The binding site on this KTSC domain-containing protein from Bacteroidota poses a problem of mixed chemistry. Across its strands, loops and a stretch of helix, small hydrophobic patches lie beside charges of both signs and exposed backbone. An antibody must cover the nonpolar parts while supplying partners for the polar groups it takes away from water.

Target sequence: METSPTFEIILSDITMVVTSHIVANDEVFRIEFSDKRPALVVHEALGGNRPFWTSIPQGRQKEAEFFGARIAEYLKNK

Starting antibody Fv: VH: QVQLQESGPGLVQPSQSLSITCTVSGFSLSLHDIHWVRQSPGKGLEWLGVIYFSGTTYYNAAFISRLSISKDNSKSQVFFKMNSLQTNDTAIYFCVRLNEGGAYFDYWGQGTLVTVSA VL: DVLMTQTPLSLPVSLGDQASISCRSSQTLLDLFGDNSLEWYLQKPGQSPKLLIYKASNRASGVPDRFSGSGSGTDFTLKISRVEAADLGVYYCFQRLSRTLTFGGGTKLEIK

The predicted pose of the binder on its target:
């Protein structure tokens, strides 16, 4: 079965279609949204005293933290 | 009207710590990220780090061992601390807001000059 | 870290001249959307930096059309078609694509 690393996360009012990519040796996640908001690229940052989610380019931090947490939860439970 | 203003010590001796307070008005720290940038004669502008709306911090790797950023949302204050200052840390230090859409730095403080001199 | 190299470091001009400033990055600044994550800031004497250009070529609100940005990937240019006294100061390129955000070393635009 040819599966690119793509999965869906269904939230109460939106569906996230998430695709994994490798950019500059980092795994990043591109998110397409069912409510048509602009697509988002997030990754889990390394360093500091705990991991955190942020956007690429930086600037959409609220969305990155919220939707990144959903990705992390999905991957942990898979 | 959005404003940011830095308040710092002016003069610091080598090996001492630097503390700067950024006081903001016209917006909520619980909703915006605050970046720190310095400007020195030899290096121009350098990005130092960020405290995100959530309180999470992220630092330039060159400064991570001696930099700490925190905030108090209820006081509208961001606190910048850098340890082990040397003379090449002499610079104007800015706190800077990323615009609401997250595309660029829209408001800069006026900057506070910190001189590190024996 | 993404290294941002600006040339020239100093650009003496006469008023009315065209000016051209180069910025090169050590890694591509194209994001996964096909946009270049590169900004240009101007710091006039005694002032804080202000945005001129975002996404390599988009002028910020209120920026005159004599300022233009171009380039893609690793090579970027800011052009000023007719320099005015208000344009003097230090120009910085800046990237937000990588984890550590970095500025170019600056280009001082000054009267010849």
């Amino acid at each position: 079965m040819e599966t690119s690393p793509t999965f869906e996360i269904i939230l109460s009012d939106i569906t996230m279609v998430v695709t994994s990519h490798i950019v500059a040796n980092d795994e990043v996640f591109r998110i397409e949204f069912s409510d048509k908001r602009p697509a988002l690229v997030v990754h889990e940052a390394l360093g500091g005293n705990r991991p955190f989610w942020t956007s690429i380019p930086q600037g959409r931090q609220k969305e990155a933290e919220f939707f990144g947490a959903r990705i992390a939860e999905y991957l942990k439970n898979k | 009207q959005v404003q940011l203003q830095e308040s710092g010590p002016g003069l610091v001796q080598p090996s001492q710590s630097l503390s700067i307070t950024c006081t903001v008005s016209g917006f909520s720290l619980s909703l915006h990220d605050i970046h720190w940038v310095r400007q020195s004669p030899g290096k121009g502008l350098e990005w130092l780090g960020v405290i995100y709306f959530s309180g999470t911090t992220y630092y330039n790797a060159a400064f991570i061992s001696r930099l700490s950023i925190s905030k108090d949302n209820s006081k509208s204050q961001v606190f910048f601390k850098m340890n082990s200052l040397q003379t090449n840390d002499t610079a104007i230090y800015f706190c800077v807001r990323l615009n609401e859409g997250g595309a660029y730095f829209d408001y800069w403080g006026q900057g506070t000059l910190v001189t590190v001199s024996a | 870290d993404v290294l941002m190299t600006q040339t020239p470091l100093s650009l003496p001009v006469s008023l009315g001249d065209q000016a051209s400033i180069s910025c090169r990055s050590s890694q591509t600044l194209l994001d996964l959307f096909g946009d270049n994550s590169l900004e240009w800031y101007l710091q006039k004497p005694g002032q804080s930096p202000k945005l001129l250009i975002y996404k390599a070529s988009n002028r910020a609100s209120g920026v005159p059309d004599r300022f233009s940005g171009s380039g893609s990937g690793t090579d970027f240019t800011l052009k000023i078609s007719r320099v005015e006294a208000a344009d003097l100061g230090v120009y910085y390129c800046f990237q937000r694509l990588s984890r550590t955000l970095t500025f170019g070393g600056g280009t001082k635009l000054e009267i010849k």

All structures here are predictions, and the outcomes come from scoring their interfaces, not from measurement. H: and L: mark the antibody's heavy and light chains, each numbered sequentially, and residues without a prefix belong to the target. Each variant is made from and compared with the parent sequence, meaning the best design so far.

## Variant 1: CDR-H2 and CDR-L1

H:Phe53Ile + L:Leu32Gln ranks far lower than the starting design. In the parent sequence, the H:Phe53 ring lies against helix residues Gln61, Lys62 and Glu65, while L:Leu32 covers His21 and Val41 on the strands. The variant cannot be placed reliably, so its contacts are unknown. Losing a broad ring could hurt, as could putting a polar amide against a valine.

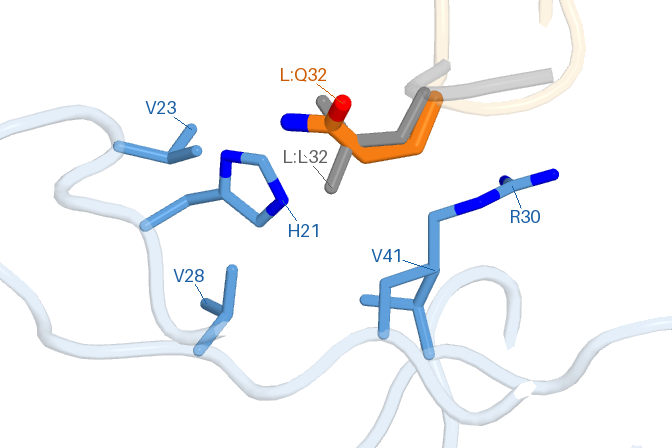
L:Leu32Gln near His21, Arg30 and Val41, with the old side chain gray, the new one orange and target residues blue. Each close-up shows one of several predicted models, with close polar atoms joined by dashes; the description keeps to bonds found in a majority of the models.

## Variant 2: CDR-L1 and CDR-L3

With L:Phe33Arg + L:Leu101Tyr, the antibody is much less likely to bind, by the model. L:Phe33 originally rests on Ala39, Leu40 and Val41, and L:Leu101 meets Gln58. No dependable complex emerges for the variant. Arginine would bring positive charge to a nonpolar patch near Arg30, and tyrosine might crowd Gln58, but either cause is conjecture.

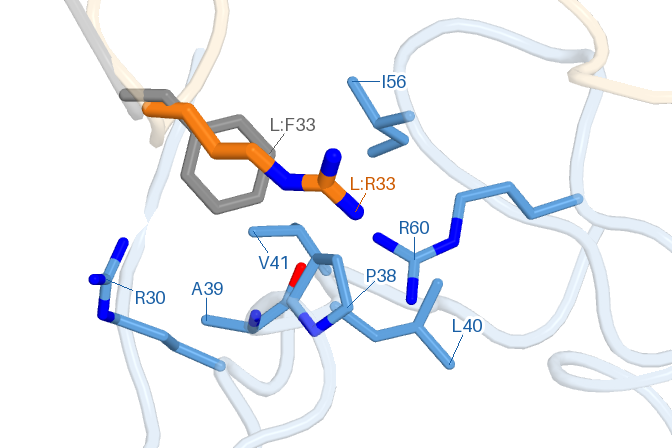
L:Phe33Arg, overlaid on the parent's pose, beside Arg30, Ala39, Leu40 and Val41.

## Variant 3: A serine in CDR-H2

H:Ser54Leu alone is far inferior by the score. The serine hydrogen-bonds to Glu65 on the helix. Leucine's side chain cannot do so, and would set a larger, oily group against a carboxylate. The new binding arrangement is uncertain, but this single substitution suggests that the position needs a small polar residue.

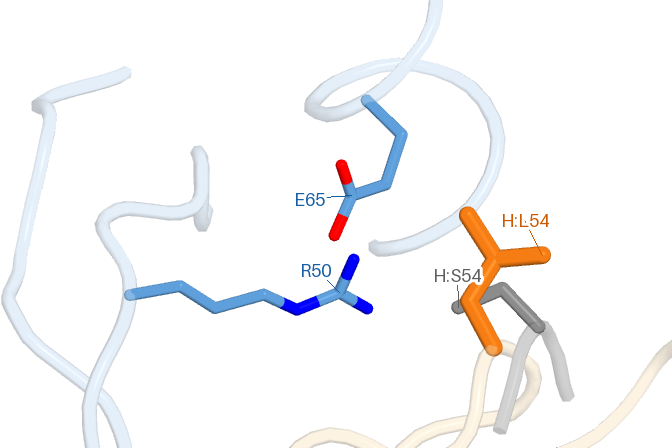
H:Ser54Leu with target residues Arg50 and Glu65.

## Variant 4: A threonine in CDR-H2

H:Thr56Asn is expected to be a much stronger binder and becomes the parent sequence. Asparagine keeps threonine's contact with Phe52 and adds a hydrogen bond to Glu65, probably because its amide reaches farther than the hydroxyl. The glutamate now has both H:Ser54 and H:Asn56 as partners.

Elsewhere, H:Tyr52 reaches Thr54, H:Tyr58 meets Ala45, and L:Arg99 bonds to the Glu44 backbone. The benefit may therefore include a broader settling of the interface.

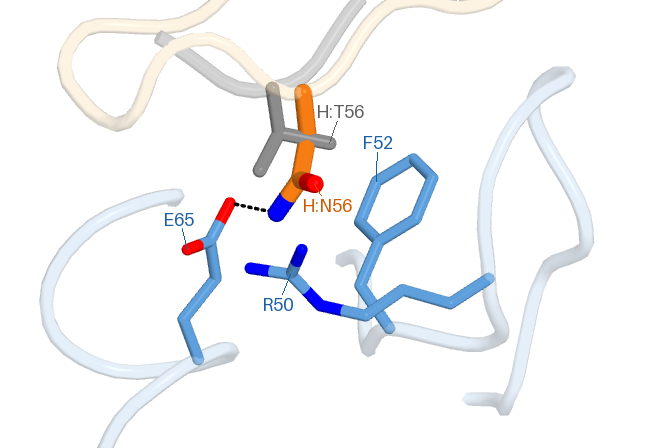
H:Thr56Asn among Arg50, Phe52 and Glu65.

## Variant 5: Two positions in CDR-L1

L:Asp31Glu + L:Phe33Ser ranks lower. Glutamate preserves the aspartate's contact with Pro57. Serine, however, only grazes Arg30, where the ring spanned Arg30, Ala39, Leu40 and Val41. The backbone hydrogen bond from L:Leu32 to Arg30 also goes, as do the heavy-chain contacts with Thr54 and Ala45. Giving up the ring's coverage with little in return is a plausible cause, though the glutamate may contribute.

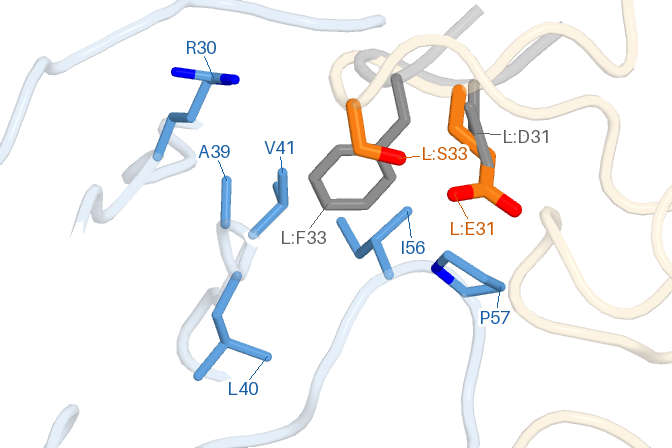
L:Asp31Glu + L:Phe33Ser near Arg30, Val41 and Pro57.

## Variant 6: A serine in each chain

The model rates H:Ser54Ala + L:Ser98Gly as far less likely to bind. Alanine loses the hydrogen bond to Glu65, and the neighbouring bond from H:Asn56 disappears too. In CDR-L3, glycine gives up only a faint touch on Gln58, although it may loosen the loop. Alongside the earlier leucine result, this suggests that the H:Ser54 hydroxyl matters and small size alone is insufficient.

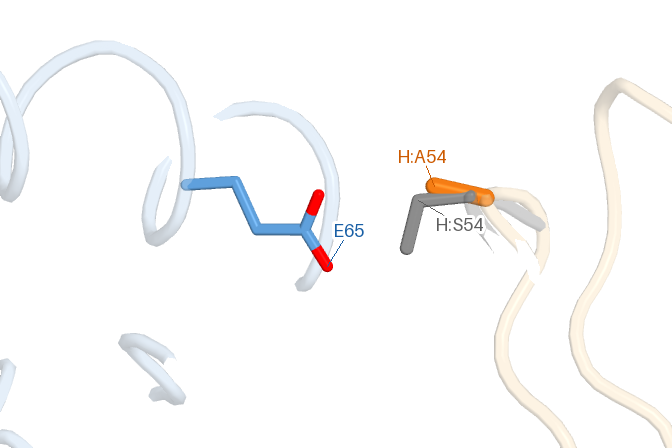
H:Ser54Ala beside the target's Glu65.

## Variant 7: CDR-H2 and CDR-L3

By the score, H:Tyr52Lys + L:Leu101Tyr is greatly inferior. H:Tyr52 does two jobs in the parent sequence, lying against Phe52 and Gln61 while hydrogen-bonding to Gln58. A flexible lysine is unlikely to do both. Still, the variant has no trustworthy placement, and L:Leu101Tyr has already appeared in another unfavorable pair, so the loss cannot be assigned to lysine alone.

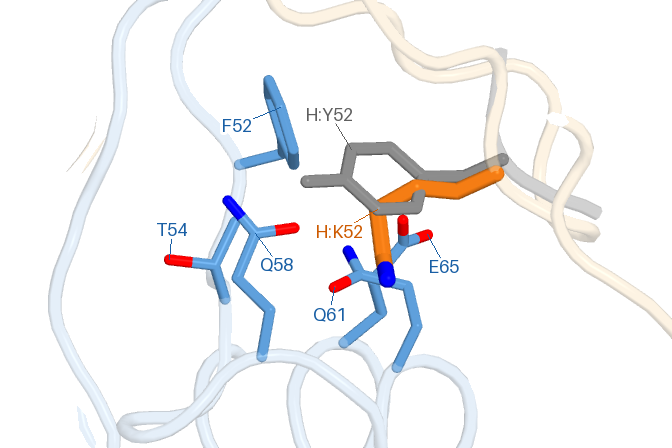
H:Tyr52Lys, superimposed on the parent's pose, with Phe52, Thr54, Gln58 and Gln61.

## Variant 8: CDR-H1 and CDR-L1

H:His32Tyr + L:Phe33Asp ranks higher, and both substitutions are carried forward. Neither histidine nor tyrosine at H:32 makes a lasting target contact. L:Asp33 trades the ring's packing for a salt bridge with Arg30, while L:Leu32 loses its backbone bond to that arginine.

Charge pairing would fit all the replacements at L:33, since arginine would repel Arg30, serine offers it little, and aspartate attracts it. Each came with a second substitution, however, and H:Tyr32 could help indirectly.

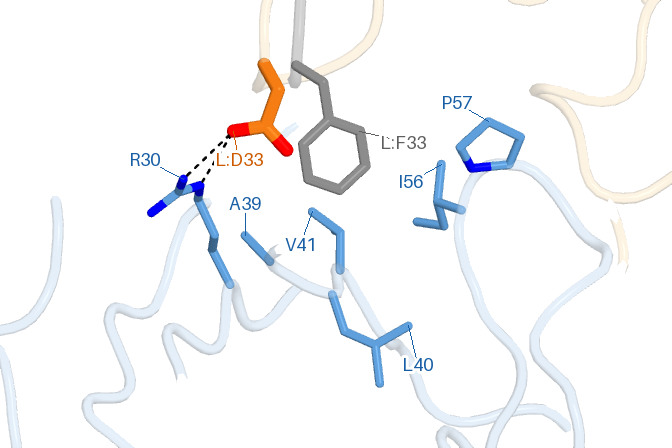
L:Phe33Asp with Arg30, Ala39, Leu40 and Val41.

## Variant 9: CDR-H1 and CDR-H2

A much weaker binder is expected from H:Asp33Gln + H:Phe53Met. H:Asp33 only brushes Gly59 and Gln61, whereas H:Phe53 sits against the helix. Methionine is hydrophobic but lacks a rigid, flat face, which may be what the helix needs. With the variant's geometry unresolved, an effect of removing the aspartate's charge is also possible.

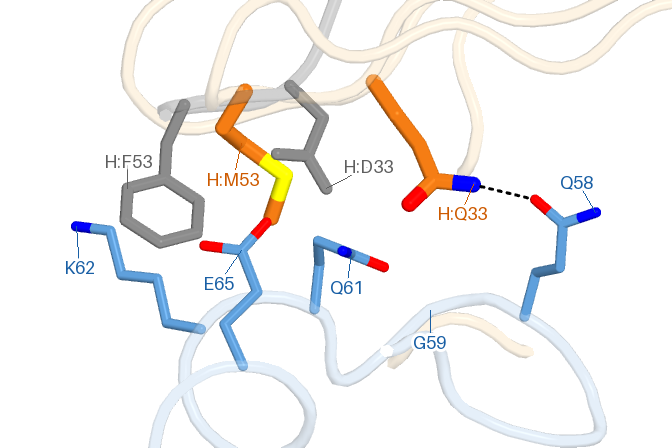
H:Asp33Gln + H:Phe53Met near Gly59, Gln61, Lys62 and Glu65.

## Variant 10: An arginine in CDR-L3

L:Arg99Phe is inferior by the score. In the parent sequence, this arginine forms a salt bridge with Asp26, hydrogen-bonds to His43 and the Glu44 backbone, and bonds to Gln58 through its own backbone. Phenylalanine lies against His43, Ala45 and Thr54 but keeps none of those bonds. Even with added contacts from H:Tyr58 and L:Asp31, packing apparently cannot repay the lost polar network.

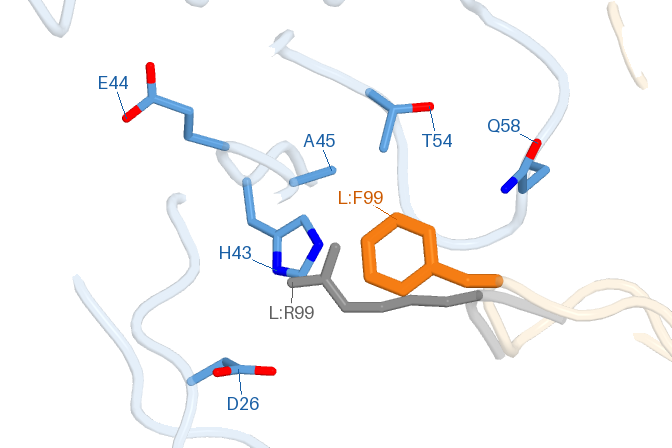
L:Arg99Phe amid Asp26, His43, Glu44, Ala45 and Thr54.

## Variant 11: CDR-H2 and CDR-L3

H:Tyr58Met + L:Leu101Glu ranks about level with the parent sequence, which is retained. Methionine contacts Phe52 where tyrosine contacted Ala45, and glutamate lies against Gln58 as leucine did. Nearby contacts are both gained and lost. Both positions seem to allow different chemistry, though opposing effects could also be cancelling.

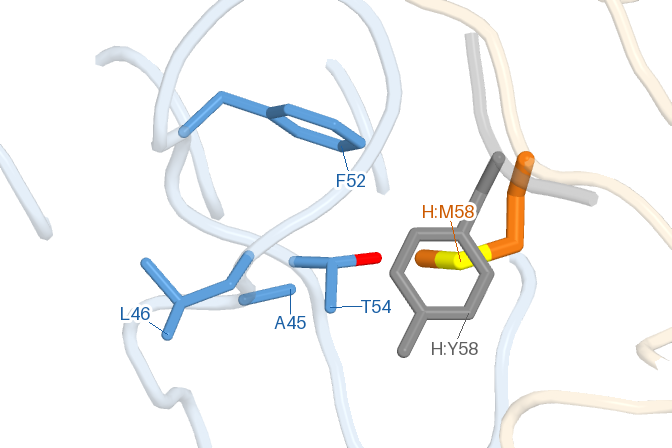
H:Tyr58Met with Ala45, Leu46, Phe52 and Thr54.

## Variant 12: A hydroxyl and an isomer

H:Phe53Tyr + L:Leu101Ile leaves the antibody far less likely to bind, by the model. Tyrosine keeps the ring's contacts with Gln61, Lys62 and Glu65. Isoleucine loses steady contact with Gln58, and the backbone-to-backbone bond between L:Arg96 and Gln58 disappears. Branching nearer the main chain may disturb CDR-L3, or the added hydroxyl may carry a cost that the contacts do not reveal. Chemically similar residues need not be interchangeable.

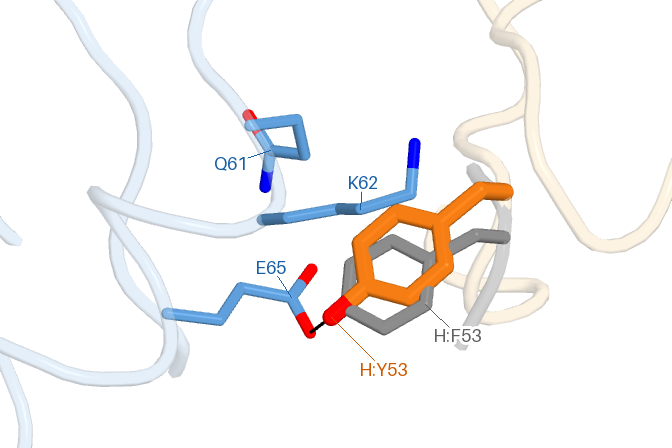
H:Phe53Tyr beside Gln61, Lys62 and Glu65.

## Variant 13: CDR-H3 and CDR-L3

H:Leu98Phe + L:Ser98Gln is superior by the score, and both substitutions enter the parent sequence. Local contacts hardly explain why: phenylalanine rests on Gly59 as leucine did, and glutamine, like serine, only skims Gln58.

The gains appear in CDR-H2, where H:Asn56 hydrogen-bonds to Arg50, H:Thr57 pairs backbones with Gly48, and H:Tyr58 meets Phe52. Contacts with Thr54, Ile56 and Glu44 are lost elsewhere. A subtle repositioning may be responsible, but neither substitution can be credited alone.

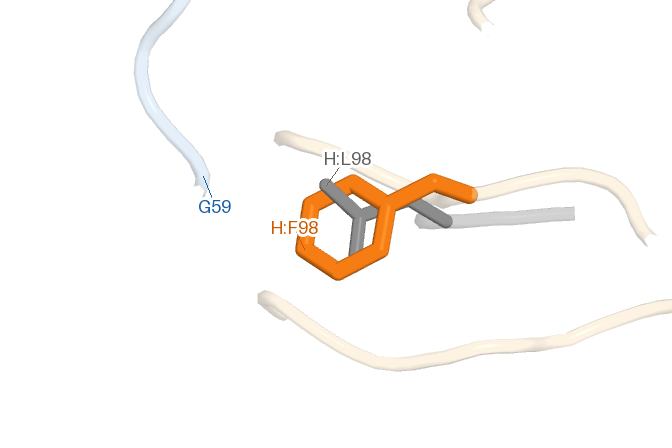
H:Leu98Phe next to the target's Gly59.

## Variant 14: A serine and an arginine

H:Ser54Arg + L:Arg96Gln ranks much lower. H:Arg54 forms a salt bridge with Glu65, but H:Asn56 loses its bond to that glutamate. Meanwhile, L:Gln96 makes only glancing contact with Pro57 and Gln58, without the arginine's hydrogen bonds to the Gln58 backbone. A further salt bridge, from H:Glu100 to Lys62, does not rescue the variant. New charge pairs seem a poor exchange for the hydrogen bonds lost here.

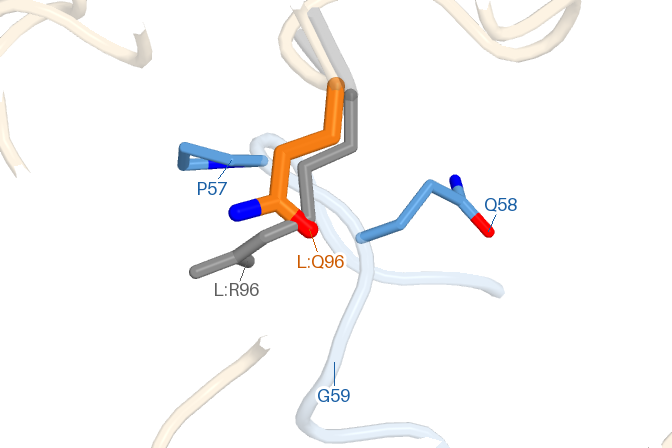
L:Arg96Gln alongside Pro57, Gln58 and Gly59.

## Variant 15: CDR-H2 and CDR-L1

H:Tyr52Arg + L:Asp31Gln is expected to be a far weaker binder. At stake are the tyrosine's contacts with Phe52, Gln58 and Gln61, and the aspartate's contact with Pro57. The prediction settles on no reliable arrangement. As with lysine, a long cation may be a poor stand-in for H:Tyr52, although neither replacement is tested alone.

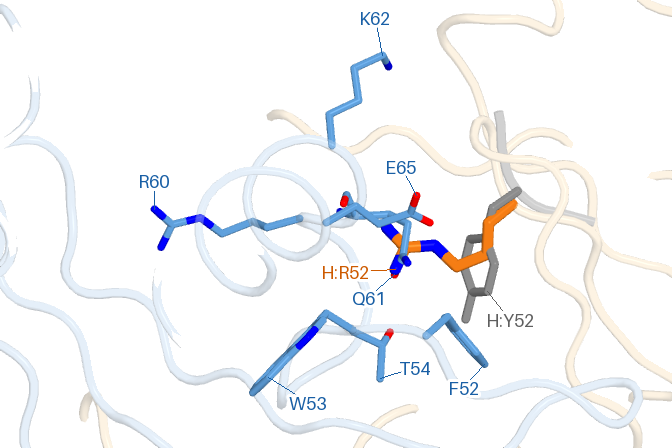
H:Tyr52Arg, laid over the parent's pose, near Phe52, Thr54 and Gln61.

## Variant 16: A glutamate in CDR-H3

With H:Glu100Tyr, the design is less likely to bind, by the model. Glutamate lies along Gly59, Arg60 and Lys62 and hydrogen-bonds to the backbone of Gln61 and Lys62. Tyrosine touches Gln61 and Lys62 without those bonds, and H:Asn56 also lets go of Arg50. Carboxylates suit the exposed backbone NH groups at the start of a helix, which probably explains the preference.

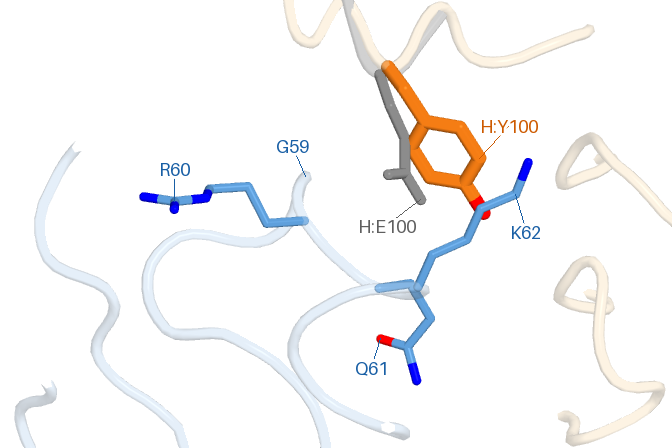
H:Glu100Tyr with Gly59, Arg60, Gln61 and Lys62.

## Variant 17: Two rings in CDR-H2

H:Phe53Pro + H:Tyr58Phe is far inferior by the score. Proline touches only Lys62, giving up Gln61 and Glu65, and the ring at H:58 switches from Phe52 to Gln58. The backbone bond between H:Thr57 and Gly48 is lost too. Proline may both uncover the helix and reshape the loop, though the missing tyrosine hydroxyl could contribute.

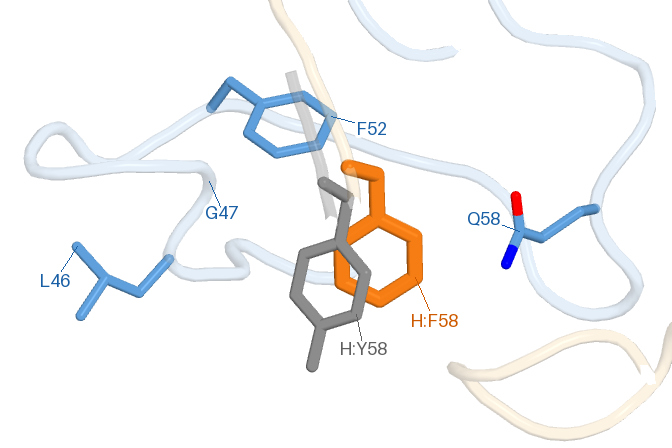
H:Tyr58Phe among Leu46, Gly47, Phe52 and Gln58.

## The resulting design

The best design overall is variant 13, which ranks far higher than the start and has a confidently predicted interface. It carries H:His32Tyr + H:Thr56Asn + H:Leu98Phe + L:Phe33Asp + L:Ser98Gln.

Final sequence: VH: QVQLQESGPGLVQPSQSLSITCTVSGFSLSLYDIHWVRQSPGKGLEWLGVIYFSGNTYYNAAFISRLSISKDNSKSQVFFKMNSLQTNDTAIYFCVRFNEGGAYFDYWGQGTLVTVSA VL: DVLMTQTPLSLPVSLGDQASISCRSSQTLLDLDGDNSLEWYLQKPGQSPKLLIYKASNRASGVPDRFSGSGSGTDFTLKISRVEAADLGVYYCFQRLQRTLTFGGGTKLEIK

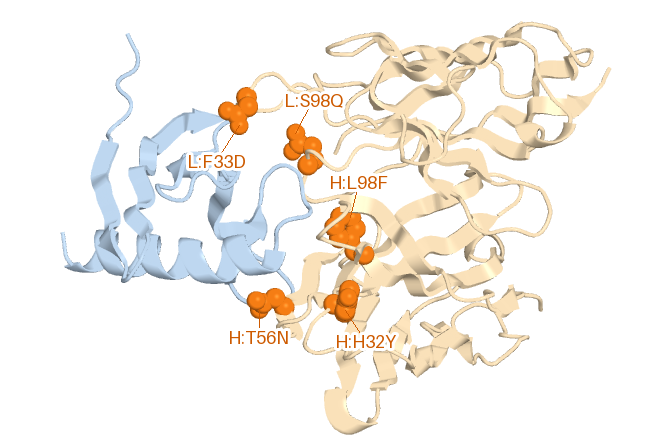
The final complex, with the target pale blue, the antibody pale orange and side chains that differ from the start as orange spheres.

## What this target wants

At the helix, the predictions favor compact hydrogen-bond donors facing Glu65, namely H:Ser54 and H:Asn56, and a carboxylate, H:Glu100, facing the backbone of Gln61 and Lys62. Near His43 they prefer the polar reach of L:Arg99 to a phenyl ring. These preferences have the clearest support, because single substitutions test them.

Paired substitutions point, less directly, to keeping the aromatic H:Tyr52 and H:Phe53 against Phe52 and the helix, L:Arg96 on the Gln58 backbone, and a hydrophobic L:Leu32 by Val41. They also favor an acid at L:33 opposite Arg30, and H:Phe98 together with L:Gln98. There is some latitude at H:58 and L:101, where methionine and glutamate are jointly tolerated.

The predictions argue against replacing hydrogen-bonding side chains with nonpolar bulk, putting long cations at H:52, H:54 or L:33, and using tyrosine or isoleucine at L:101. Every variant that alters H:Phe53 ranks far lower, though always alongside another substitution. Overall, they favor keeping those central aromatic contacts while matching the surrounding polar groups with partners of suitable length and charge.